Our target is a uracil-DNA glycosylase-like domain-containing protein, and the sequence we work with may be just one domain of it. The site is a patch of helices and loops, where nonpolar side chains lie alongside polar and charged ones. The binder is a nanobody of 113 residues. All the structures and binding outcomes we discuss are computed predictions, and none comes from an experiment.

Here is the target: MRVGDRVRCVDFPCVDVNKEAYIIPNIILDPQAIRAMVVSEAAPQKASDNYYSGGSSLFEETTVQAFRDAGLDVRTLGELVERGFYFTTAVKCGKVGYGVGSDSIRACSRLLEEEFKLFPQLKVVMLMGDVAIKAFNDLVRSRGGKRVIPAGSTYKIRGTPYYYGGIRTFPSYLQAGPSFLIEKSKRRMIGEDIREALRILDVKD

And here is the starting nanobody: DVQLVESGGGLVQPGGSLRLSCAASESIASSYYMAWYRQGPGEQRELVAVIDVGGNPLYADSVKGRFTISRDNAKNMVYLLMSNLRPEDTAVYYCNRLGKGPWGQGTQVTVSS

Computed backbone of the complex, before any changes:
Amino acid sequence: MRVGDRVRCVDFPCVDVNKEAYIIPNIILDPQAIRAMVVSEAAPQKASDNYYSGGSSLFEETTVQAFRDAGLDVRTLGELVERGFYFTTAVKCGKVGYGVGSDSIRACSRLLEEEFKLFPQLKVVMLMGDVAIKAFNDLVRSRGGKRVIPAGSTYKIRGTPYYYGGIRTFPSYLQAGPSFLIEKSKRRMIGEDIREALRILDVKD
Amino acid sequence: DVQLVESGGGLVQPGGSLRLSCAASESIASSYYMAWYRQGPGEQRELVAVIDVGGNPLYADSVKGRFTISRDNAKNMVYLLMSNLRPEDTAVYYCNRLGKGPWGQGTQVTVSS
């Protein structure tokens, strides 16, 4: 199955995003084999830095390193997908400046919901940063549920297990892009959170 | 390959300032990220500052508020203005395309009384 054939933005309603950086993950996968969904914040400004771009993609490089920090001996994003991990952004367009407005996050969470519905075997969702956390809570609310991740600093709340139905959800920090490389304490905590996800999924070398 | 030449290092007293320069052999306008790294004695190379093509910076916690990264795409230059220097800032400083391509020789910064 190609994800880009099932998920697309139709009306581009957001006003505070870079729509020229719009991208849907262009990957062919078996939806029944995906057990974890890893959600980062927004599309990179340069499409070649996104997931599934081949070559020297920045989002792929920092993501692979985050899983290596957690103790998994992987070399490529493709190896992680073969292990049942799907990688995406909460917002499918690029940022303008440092953030994305709450209306845009909510609007784009409709696309994240379409991705979420592709994977009937999900056991884990990892929410890598505040934009992803908000997008997932918006997704849950649109489905008639109560927010899963409570308000509060990620540092304080990330140690508690949260569940959406039978799906373990992790509030964590952004693993995609230069922030991962420069923010050492957050990098360490990302590694801890991924290691726990690997344990839950019984993923081994 | 793009060659990067660092300069502007030297010996400075604690609390002093230095401005490092990085000259690129080719246009840096196509390099979305430019960065400064440092390596102290017996330490691994660490990233201290990153700047995107639009001039938006990121800093390591150890240098926030003291260091300022900038880039001049027209002159193919990247800069690091270091203020309120401390002995622990003593290192060889390197400019790079966020870990891509070859490394230059670096420029030594020594903070000592």
């Amino acid at each position: 199955m190609r994800v880009g054939d099932r998920v697309r933005c139709v009306d581009f309603p957001c006003v505070d995003v870079n729509k020229e950086a719009y991208i849907i993950p262009n990957i062919i996968l078996d939806p029944q084999a995906i057990r974890a969904m890893v959600v980062s914040e927004a599309a990179p400004q340069k499409a070649s830095d996104n997931y599934y771009s081949g070559g020297s993609s920045l989002f792929e490089e920092t993501t692979v390193q985050a899983f290596r920090d957690a103790g998994l001996d992987v070399r490529t994003l493709g190896e992680l997908v073969e292990r049942g991990f799907y990688f995406t952004t909460a917002v499918k367009c690029g940022k303008v400046g440092y953030g994305v407005g709450s209306d845009s996050i909510r609007a784009c969470s409709r696309l994240l919901e379409e991705e979420f519905k592709l994977f009937p075997q999900l056991k884990v969702v990892m929410l890598m940063g505040d934009v992803a956390i908000k997008a997932f809570n918006d997704l849950v609310r649109s489905r008639g549920g109560k927010r899963v991740i409570p308000a509060g600093s990620t540092y304080k709340i990330r140690g508690t297990p949260y569940y959406y139905g039978g799906i373990r959800t992790f509030p964590s920090y952004l693993q995609a892009g230069p922030s991962f490389l420069i923010e050492k304490s957050k990098r360490r905590m990302i590694g801890e959170d991924i290691r726990e996800a690997l344990r839950i999924l019984d993923v081994k070398d | 390959d793009v060659q990067l030449v660092e300069s502007g290092g030297g010996l400075v007293q604690p609390g002093g300032s230095l401005r490092l320069s990085c000259a690129a052999s080719e246009s840096i306008a196509s390099s979305y990220y430019m960065a400064w790294y440092r390596q102290g004695p017996g330490e691994q190379r660490e990233l201290v500052a990153v700047i995107d093509v639009g001039g938006n910076p990121l800093y390591a916690d150890s240098v926030k508020g003291r260091f300022t990264i900038s880039r001049d795409n027209a002159k193919n230059m990247v800069y690091l203005l270091m203020s309120n220097l401390r002995p622990e800032d003593t290192a060889v400083y390197y400019c790079n395309r966020l870990g891509k391509g070859p490394w230059g020789q670096g420029t030594q910064v020594t903070v000592s009384s």

Residues are numbered sequentially along each chain, without an antibody numbering scheme. At the outset, the binder's Tyr33 in CDR1, Leu47 in the framework, Leu58 in CDR2 and Leu98 in CDR3 cover a nonpolar surface formed by the target's Leu58, Pro178, Leu181 and Ile182. Notice that each chain has a Leu58. Elsewhere, binder Tyr32 rests on target Gln45, binder Asn56 meets target Tyr98, and binder Lys100 makes a salt bridge with target Glu61.

Every mutation is in the binder. Each variant is built from the best design so far, which we call the reference, and is compared with it.

## Variant 1: position 59

We begin with Tyr59→Val in CDR2, which is predicted to be tolerated, with no real gain or loss. Both side chains only graze target Ile182, so the aromatic ring seems to contribute little. The starting design remains the reference.

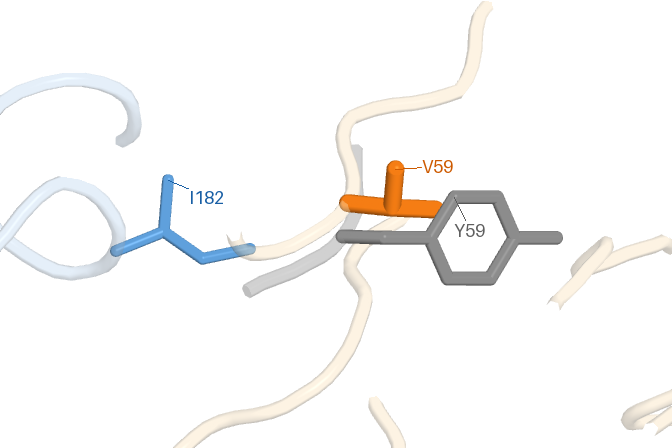
Tyr59→Val beside target Ile182, with the old side chain in gray, the new one in orange and the target in blue. Each close-up shows one of several predicted models, with close polar atoms joined by dashes; the text follows the consensus of the predictions, so the two can differ.

## Variant 2: position 32

With Tyr32→Phe in CDR1, the nanobody is predicted to bind more tightly. The ring, now without its hydroxyl, still lies against target Gln45 and also reaches target Lys46. It may fit better along the methylene groups of those polar side chains, enough to outweigh the loss of contact between binder Asn56 and target Tyr98. This becomes the reference.

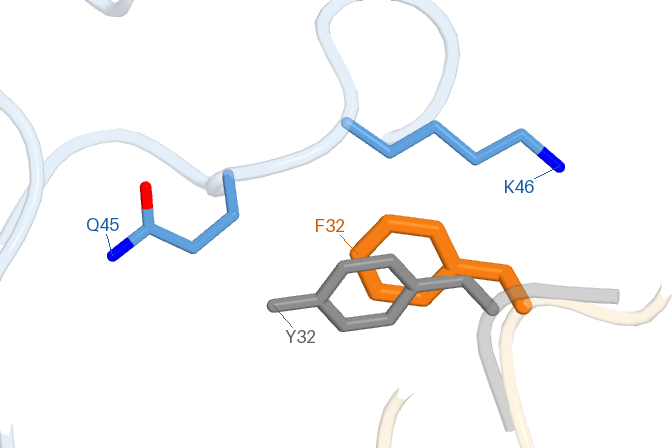
Tyr32→Phe with target Gln45 and Lys46.

## Variant 3: position 54

Gly54→Leu in CDR2 comes out behind in the prediction. The glycine has no lasting contact with the target, whereas the leucine settles against target Gln45, so the contacts do not explain the setback. There may be a cost to replacing a flexible glycine with the loop as it stands. We keep the reference.

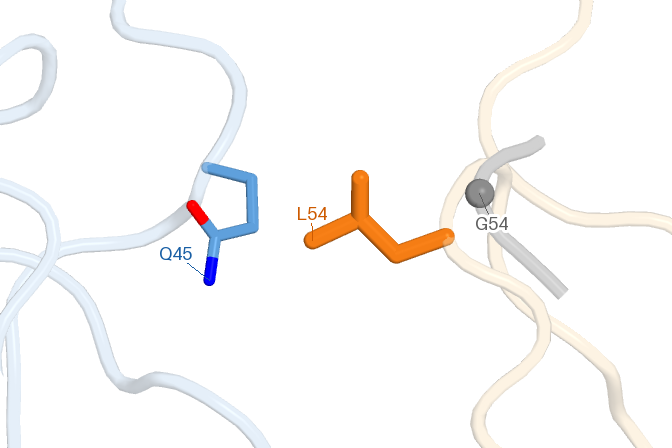
Gly54→Leu with target Gln45.

## Variant 4: positions 31, 52, 54 and 55

Ser31→Lys + Asp52→Ile + Gly54→Leu + Gly55→Asp is predicted to stabilize the complex. Position 31 in CDR1 has no steady partner before or after, but the three CDR2 positions, previously unengaged, all reach the target. Ile52 lies against target Pro178. Leu54 meets target Asn18 and Gln45, and its backbone hydrogen-bonds to that of target Gly97. Asp55 sits against target Lys95 and forms a salt bridge with it.

Binder Asn56 joins in, hydrogen-bonding to target Lys95 and pairing backbone to backbone with target Gly97, while a salt bridge between binder Glu46 and target Lys184 disappears. So the leucine that is unfavorable alone now belongs to a favorable combination, perhaps because its neighbors let the loop sit differently. We cannot credit any single mutation, and all four go into the reference.

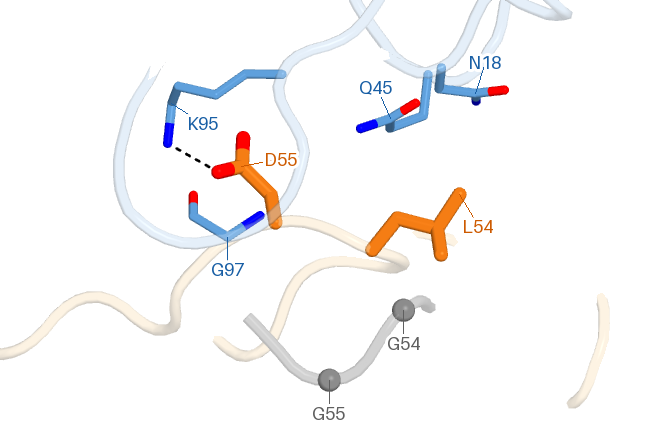
Gly54→Leu + Gly55→Asp with target Asn18, Gln45, Lys95 and Gly97, the old binder superimposed on the new pose.

## Variant 5: positions 52, 57 and 58

Ile52→Asp + Pro57→Ile + Leu58→Met, all in CDR2, is predicted to be severely damaging. Met58 preserves the leucine's contacts with target Pro178, Ser179 and Ile182. However, Asp52 leaves target Pro178 and only skims Gln45, and Ile57 loses the proline's faint touch on target Tyr98.

Binder Leu54 also lets go of target Asn18 and Gly97, and binder Phe32 of target Gln45, although binder Lys100 gains a hydrogen bond to the backbone of target Ser56. A charge at 52 or the loss of proline's rigidity could be unsettling the loop. The reference stands.

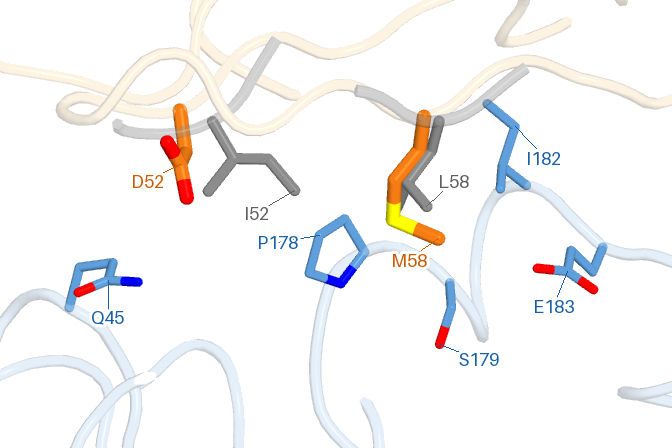
Ile52→Asp + Leu58→Met with target Gln45, Pro178, Ser179 and Ile182.

## Variant 6: positions 32, 55 and 59

Phe32→Asp + Asp55→Glu + Tyr59→Arg comes out ahead in the prediction. In CDR1, Asp32 trades the ring's packing for a salt bridge with target Lys46. In CDR2, the longer Glu55 gives up the salt bridge to target Lys95 but still lies along it, and now touches and hydrogen-bonds to target Gln45. Arg59, like the tyrosine, hardly reaches target Ile182.

The neighbors rearrange too. Binder Ile52 moves from target Pro178 to Gln45, where binder Val53 joins it and Leu54 withdraws. Binder Asn56 switches a hydrogen bond from target Lys95 to Tyr98. Better polar matching around target Gln45 and Lys46 is a plausible reason for the gain, though the mutations arrive together. All three are carried forward.

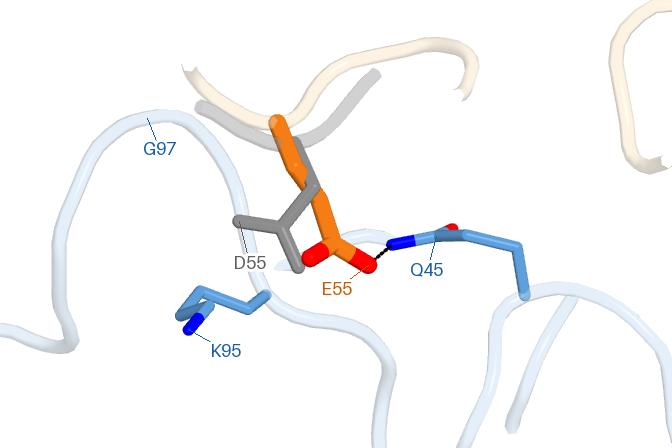
Asp55→Glu with target Gln45, Lys95 and Gly97.

## Variant 7: positions 33, 50, 55 and 58

With Tyr33→His + Val50→Met + Glu55→Tyr + Leu58→Trp, the nanobody is predicted to bind far more weakly. It has no reliable placement on the target, so we can reason only from the old contacts. In the reference, binder Tyr33 and the CDR2 residues Val50 and Leu58 converge on target Pro178. Bulkier groups may crowd that spot, and the carboxylate facing target Gln45 is removed as well. We retain none of these mutations.

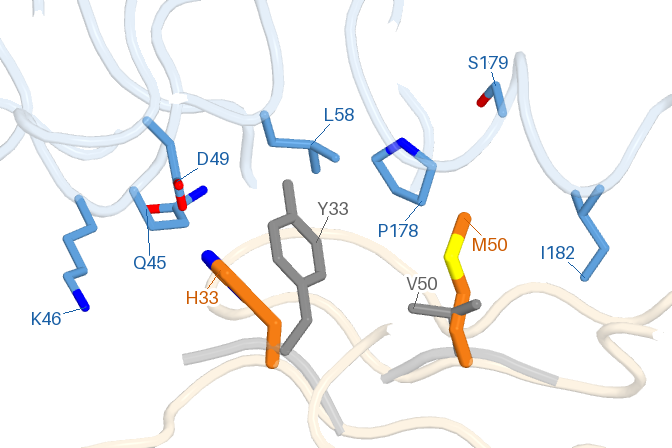
Tyr33→His + Val50→Met, superimposed on the earlier design's pose, with target residues including Asp49, Leu58, Pro178 and Ile182.

## Variant 8: positions 33, 50 and 54

Tyr33→Gln + Val50→Ala + Leu54→Phe is predicted to destabilize the complex greatly. Gln33 hydrogen-bonds to target Asp49 but no longer covers target Leu58 and Pro178, and the short Ala50 also loses Pro178. Phe54 keeps the leucine's interactions and adds target Gln45, while binder Ile52 and Glu55 stop packing there and binder Asn56 loses its hydrogen bond to target Tyr98. Uncovering the nonpolar patch probably costs more than the new contacts repay. The reference is unchanged.

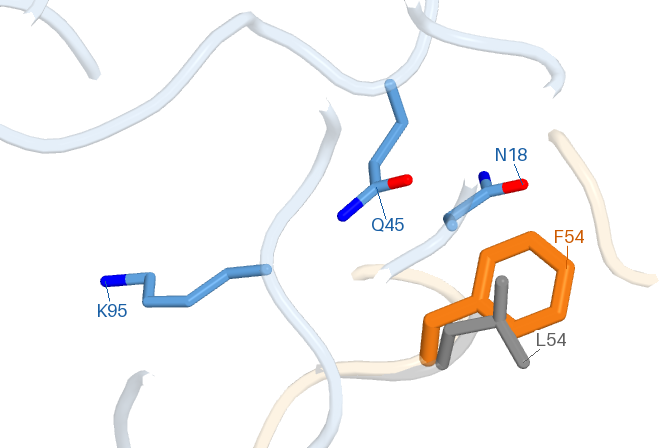
Leu54→Phe with target Asn18, Gln45 and Lys95.

## Variant 9: positions 50, 52, 59 and 100

Val50→Gly + Ile52→Leu + Arg59→Lys + Lys100→Gly comes out far behind in the prediction, and its bound arrangement is too uncertain to read. The mutations at 52 and 59 are conservative, so suspicion falls on the glycines. One removes the side chain resting on target Pro178. The other removes the CDR3 lysine that, in the reference, pairs with target Asp49 and hydrogen-bonds to the backbone of target Ser56. We set this variant aside.

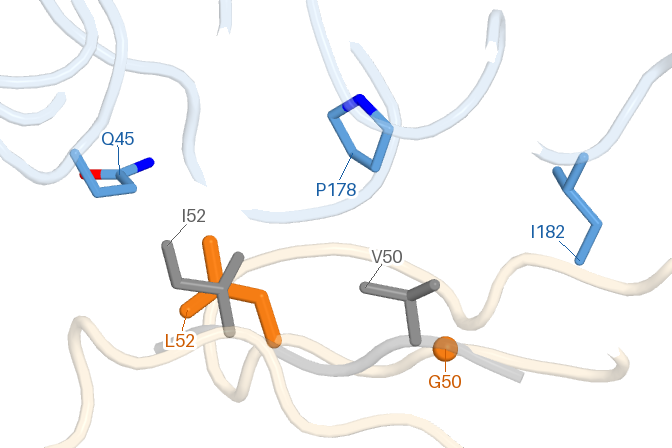
Val50→Gly + Ile52→Leu with target Gln45, Pro178 and Ile182.

## Variant 10: positions 33, 50, 54 and 98

Tyr33→Leu + Val50→Tyr + Leu54→Ile + Leu98→Phe is predicted to be highly damaging. Again no trustworthy model of the complex emerges. In the reference, binder Tyr33, Val50 and Leu98 together cover target Leu58, Pro178 and Leu181, while binder Leu54 lies by target Asn18. The replacements are largely hydrophobic too, which suggests that shape matters as well as greasiness. We stay with the reference.

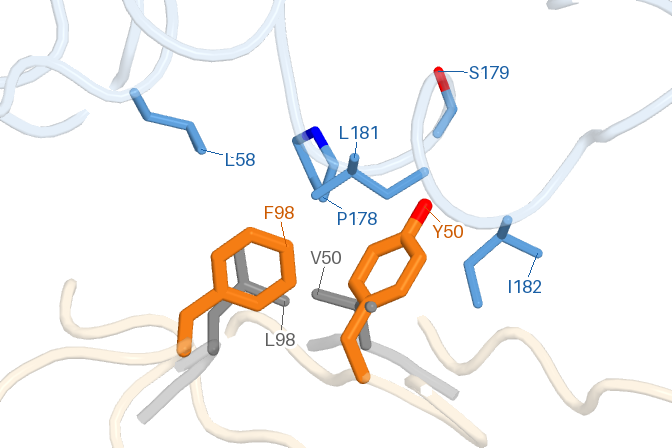
Val50→Tyr + Leu98→Phe with target Leu58, Pro178, Leu181 and Ile182.

## Variant 11: position 50

Val50→Ile alone leaves predicted binding about the same. The isoleucine holds on to target Pro178 and extends to Ile182. There is apparently room for an extra carbon on a similarly branched side chain, but no clear reward, so the reference keeps valine.

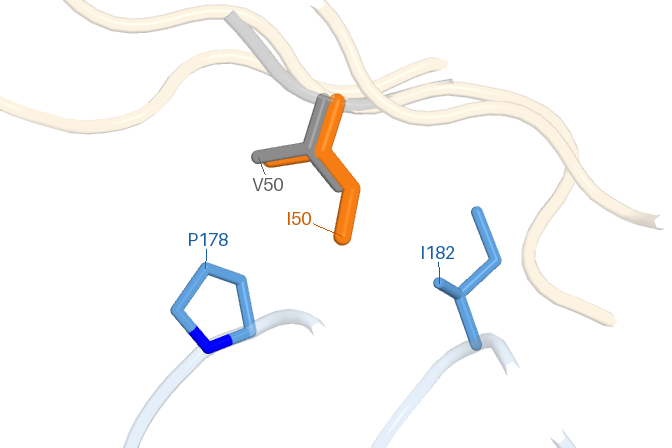
Val50→Ile with target Pro178 and Ile182.

## Variant 12: position 52

Ile52→Val comes out level in the prediction. The smaller side chain still leans on target Gln45, which seems to be enough here. Binder Lys100 picks up a salt bridge with target Glu61, without a net benefit. Ile52 stays.

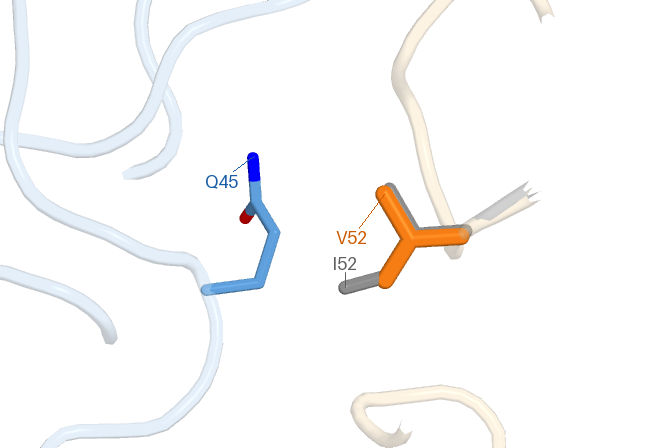
Ile52→Val with target Gln45.

## Variant 13: position 55

Glu55→Gln gives a nanobody that is predicted to bind more weakly. The amide is nearly the same size as the carboxylate and still touches target Lys95, but it loses both the hydrogen bond and the packing with target Gln45. Binder Ile52 and Val53 leave Gln45 as well, with Ile52 turning to target Pro178.

Meanwhile, binder Asp32 touches target Lys46 without its salt bridge and sits near the like charge of target Asp49. We can infer that the acid at 55 helps hold both CDR1 and CDR2 in position. We keep the glutamate.

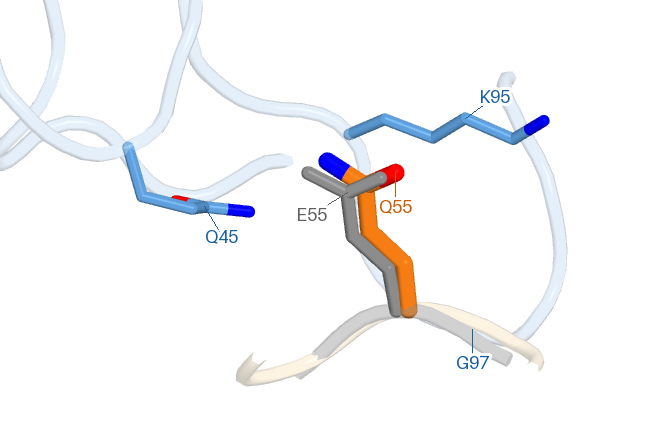
Glu55→Gln with target Gln45, Lys95 and Gly97.

## Variant 14: position 33

Tyr33→Arg in CDR1 is predicted to destabilize the complex. The arginine forms salt bridges with target Asp49 and Glu61, hydrogen-bonds to the backbone of target Ser56 and still touches target Leu58. But it loses target Pro178, and the nanobody shifts. Binder Ile52 and Val53 come off target Gln45 and binder Leu54 off target Asn18, although CDR2 finds other contacts with target Pro178 and Gln45.

The likely lesson is that new salt bridges, which require charged groups to shed water, need not make up for a well-fitted ring. Tyr33 remains in the reference.

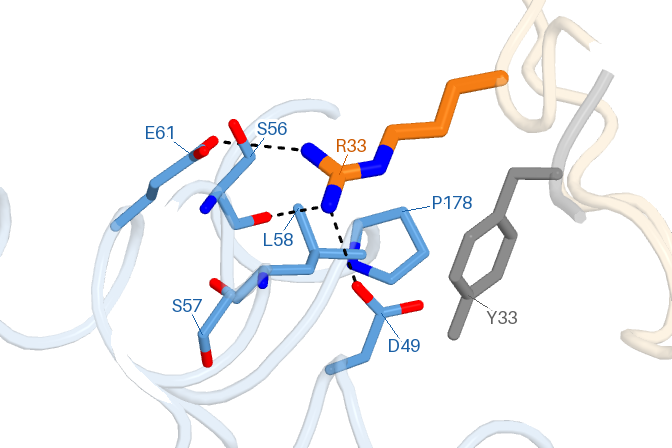
Tyr33→Arg with target Asp49, Ser56, Leu58, Glu61 and Pro178.

## Variant 15: position 59

Arg59→Asn is predicted to be tolerated, with little change either way. Asparagine just brushes target Ile182, as arginine, tyrosine and valine do. This suggests that the gain in variant 6 owes little to the arginine, which nevertheless stays in the reference.

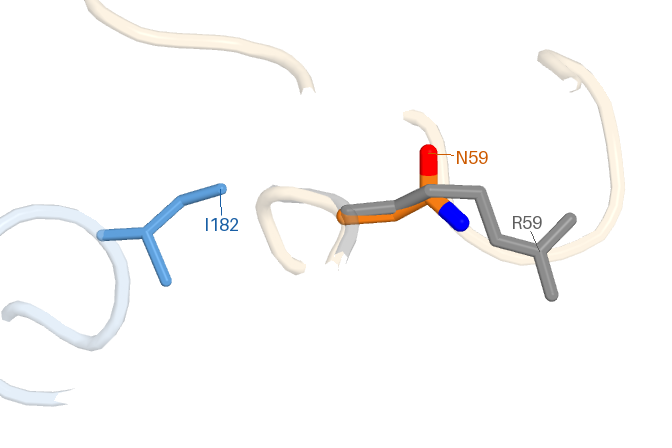
Arg59→Asn with target Ile182.

## Variant 16: position 56

For Asn56→Ser in CDR2, the prediction is essentially a tie. Serine keeps the backbone pairing with target Gly97, lies against target Gly97 and Tyr98, and hydrogen-bonds to the backbone of that tyrosine. Either small polar residue appears to suit this loop, and we continue with Asn56.

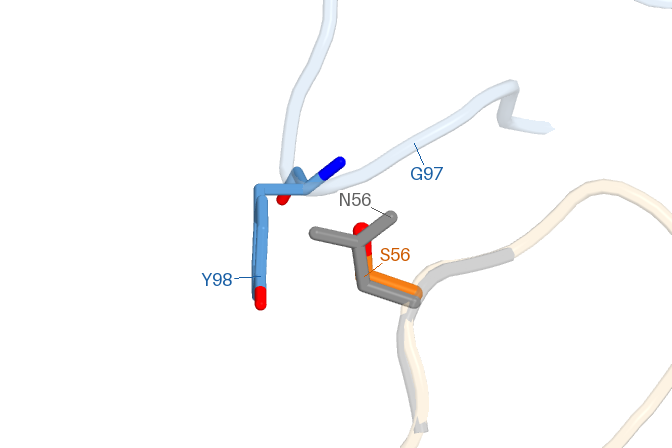
Asn56→Ser with target Gly97 and Tyr98.

## Variant 17: positions 31, 52, 56 and 59

Lys31→Thr + Ile52→Asp + Asn56→Tyr + Arg59→Tyr falls far behind in the prediction. Thr31 loses only glancing contacts, and Tyr59 remains at the fringe. Asp52 scarcely reaches target Gln45, and Tyr56 touches target Gly97 and Tyr98 without hydrogen-bonding to either.

Binder Leu54 gains contact with target Gln45 but loses its backbone bond to Gly97. Binder Glu55 loses its hydrogen bond to target Gln45, and binder Asp32 gives up its salt bridge to target Lys46 and approaches Asp49. Asp52 also accompanies lost backbone pairing in variant 5, making it a suspect, though the bulky Tyr56 may share the blame. The reference holds.

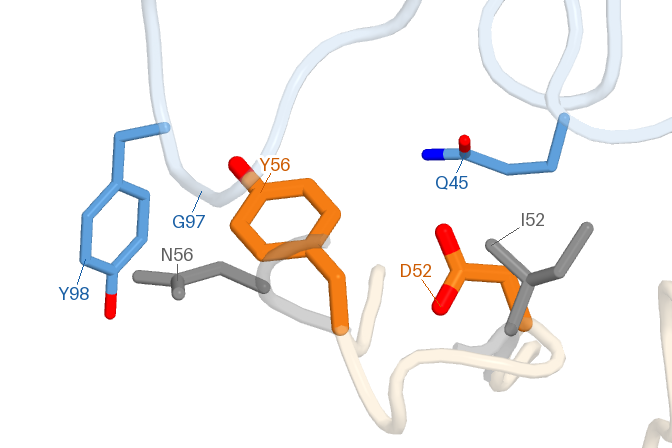
Ile52→Asp + Asn56→Tyr with target Gln45, Gly97 and Tyr98.

## The resulting design

The best design overall is variant 6, which is predicted to bind far more tightly than the starting nanobody and has a confidently modelled interface. Relative to the start, it carries Ser31→Lys + Tyr32→Asp + Asp52→Ile + Gly54→Leu + Gly55→Glu + Tyr59→Arg.

Here is its sequence: DVQLVESGGGLVQPGGSLRLSCAASESIASKDYMAWYRQGPGEQRELVAVIIVLENPLRADSVKGRFTISRDNAKNMVYLLMSNLRPEDTAVYYCNRLGKGPWGQGTQVTVSS

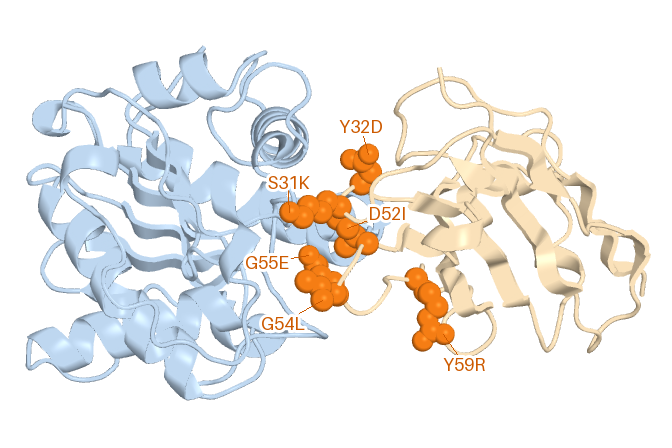
The whole final complex, with the target in pale blue, the binder in pale orange and the side chains that differ from the start as orange spheres.

So what does this target want from a binder? The predictions favor a closely fitted cover over target Leu58, Pro178, Leu181 and Ile182. The binder supplies it with tyrosine at 33, valine or isoleucine at 50, and leucines at 47, 58 and 98, although those leucines are never tested individually.

They also favor a CDR2 that lies against target Gln45 and pairs its backbone with target Gly97. On the binder, that means isoleucine or valine at 52, valine at 53, leucine at 54 in the company of these neighbors, an acid such as glutamate at 55, and asparagine or serine at 56. Binder Asp32 and Lys100 complement the charges of target Lys46 and Asp49, while binder positions 31 and 59 hardly take part.

What the predictions disfavor is exchanging the binder's ring at 33 for arginine or neutralizing its Glu55. They also go against combinations that put aspartate back at 52, place a large ring at 56, strip away Lys100, or substantially reshape the side chains around target Pro178.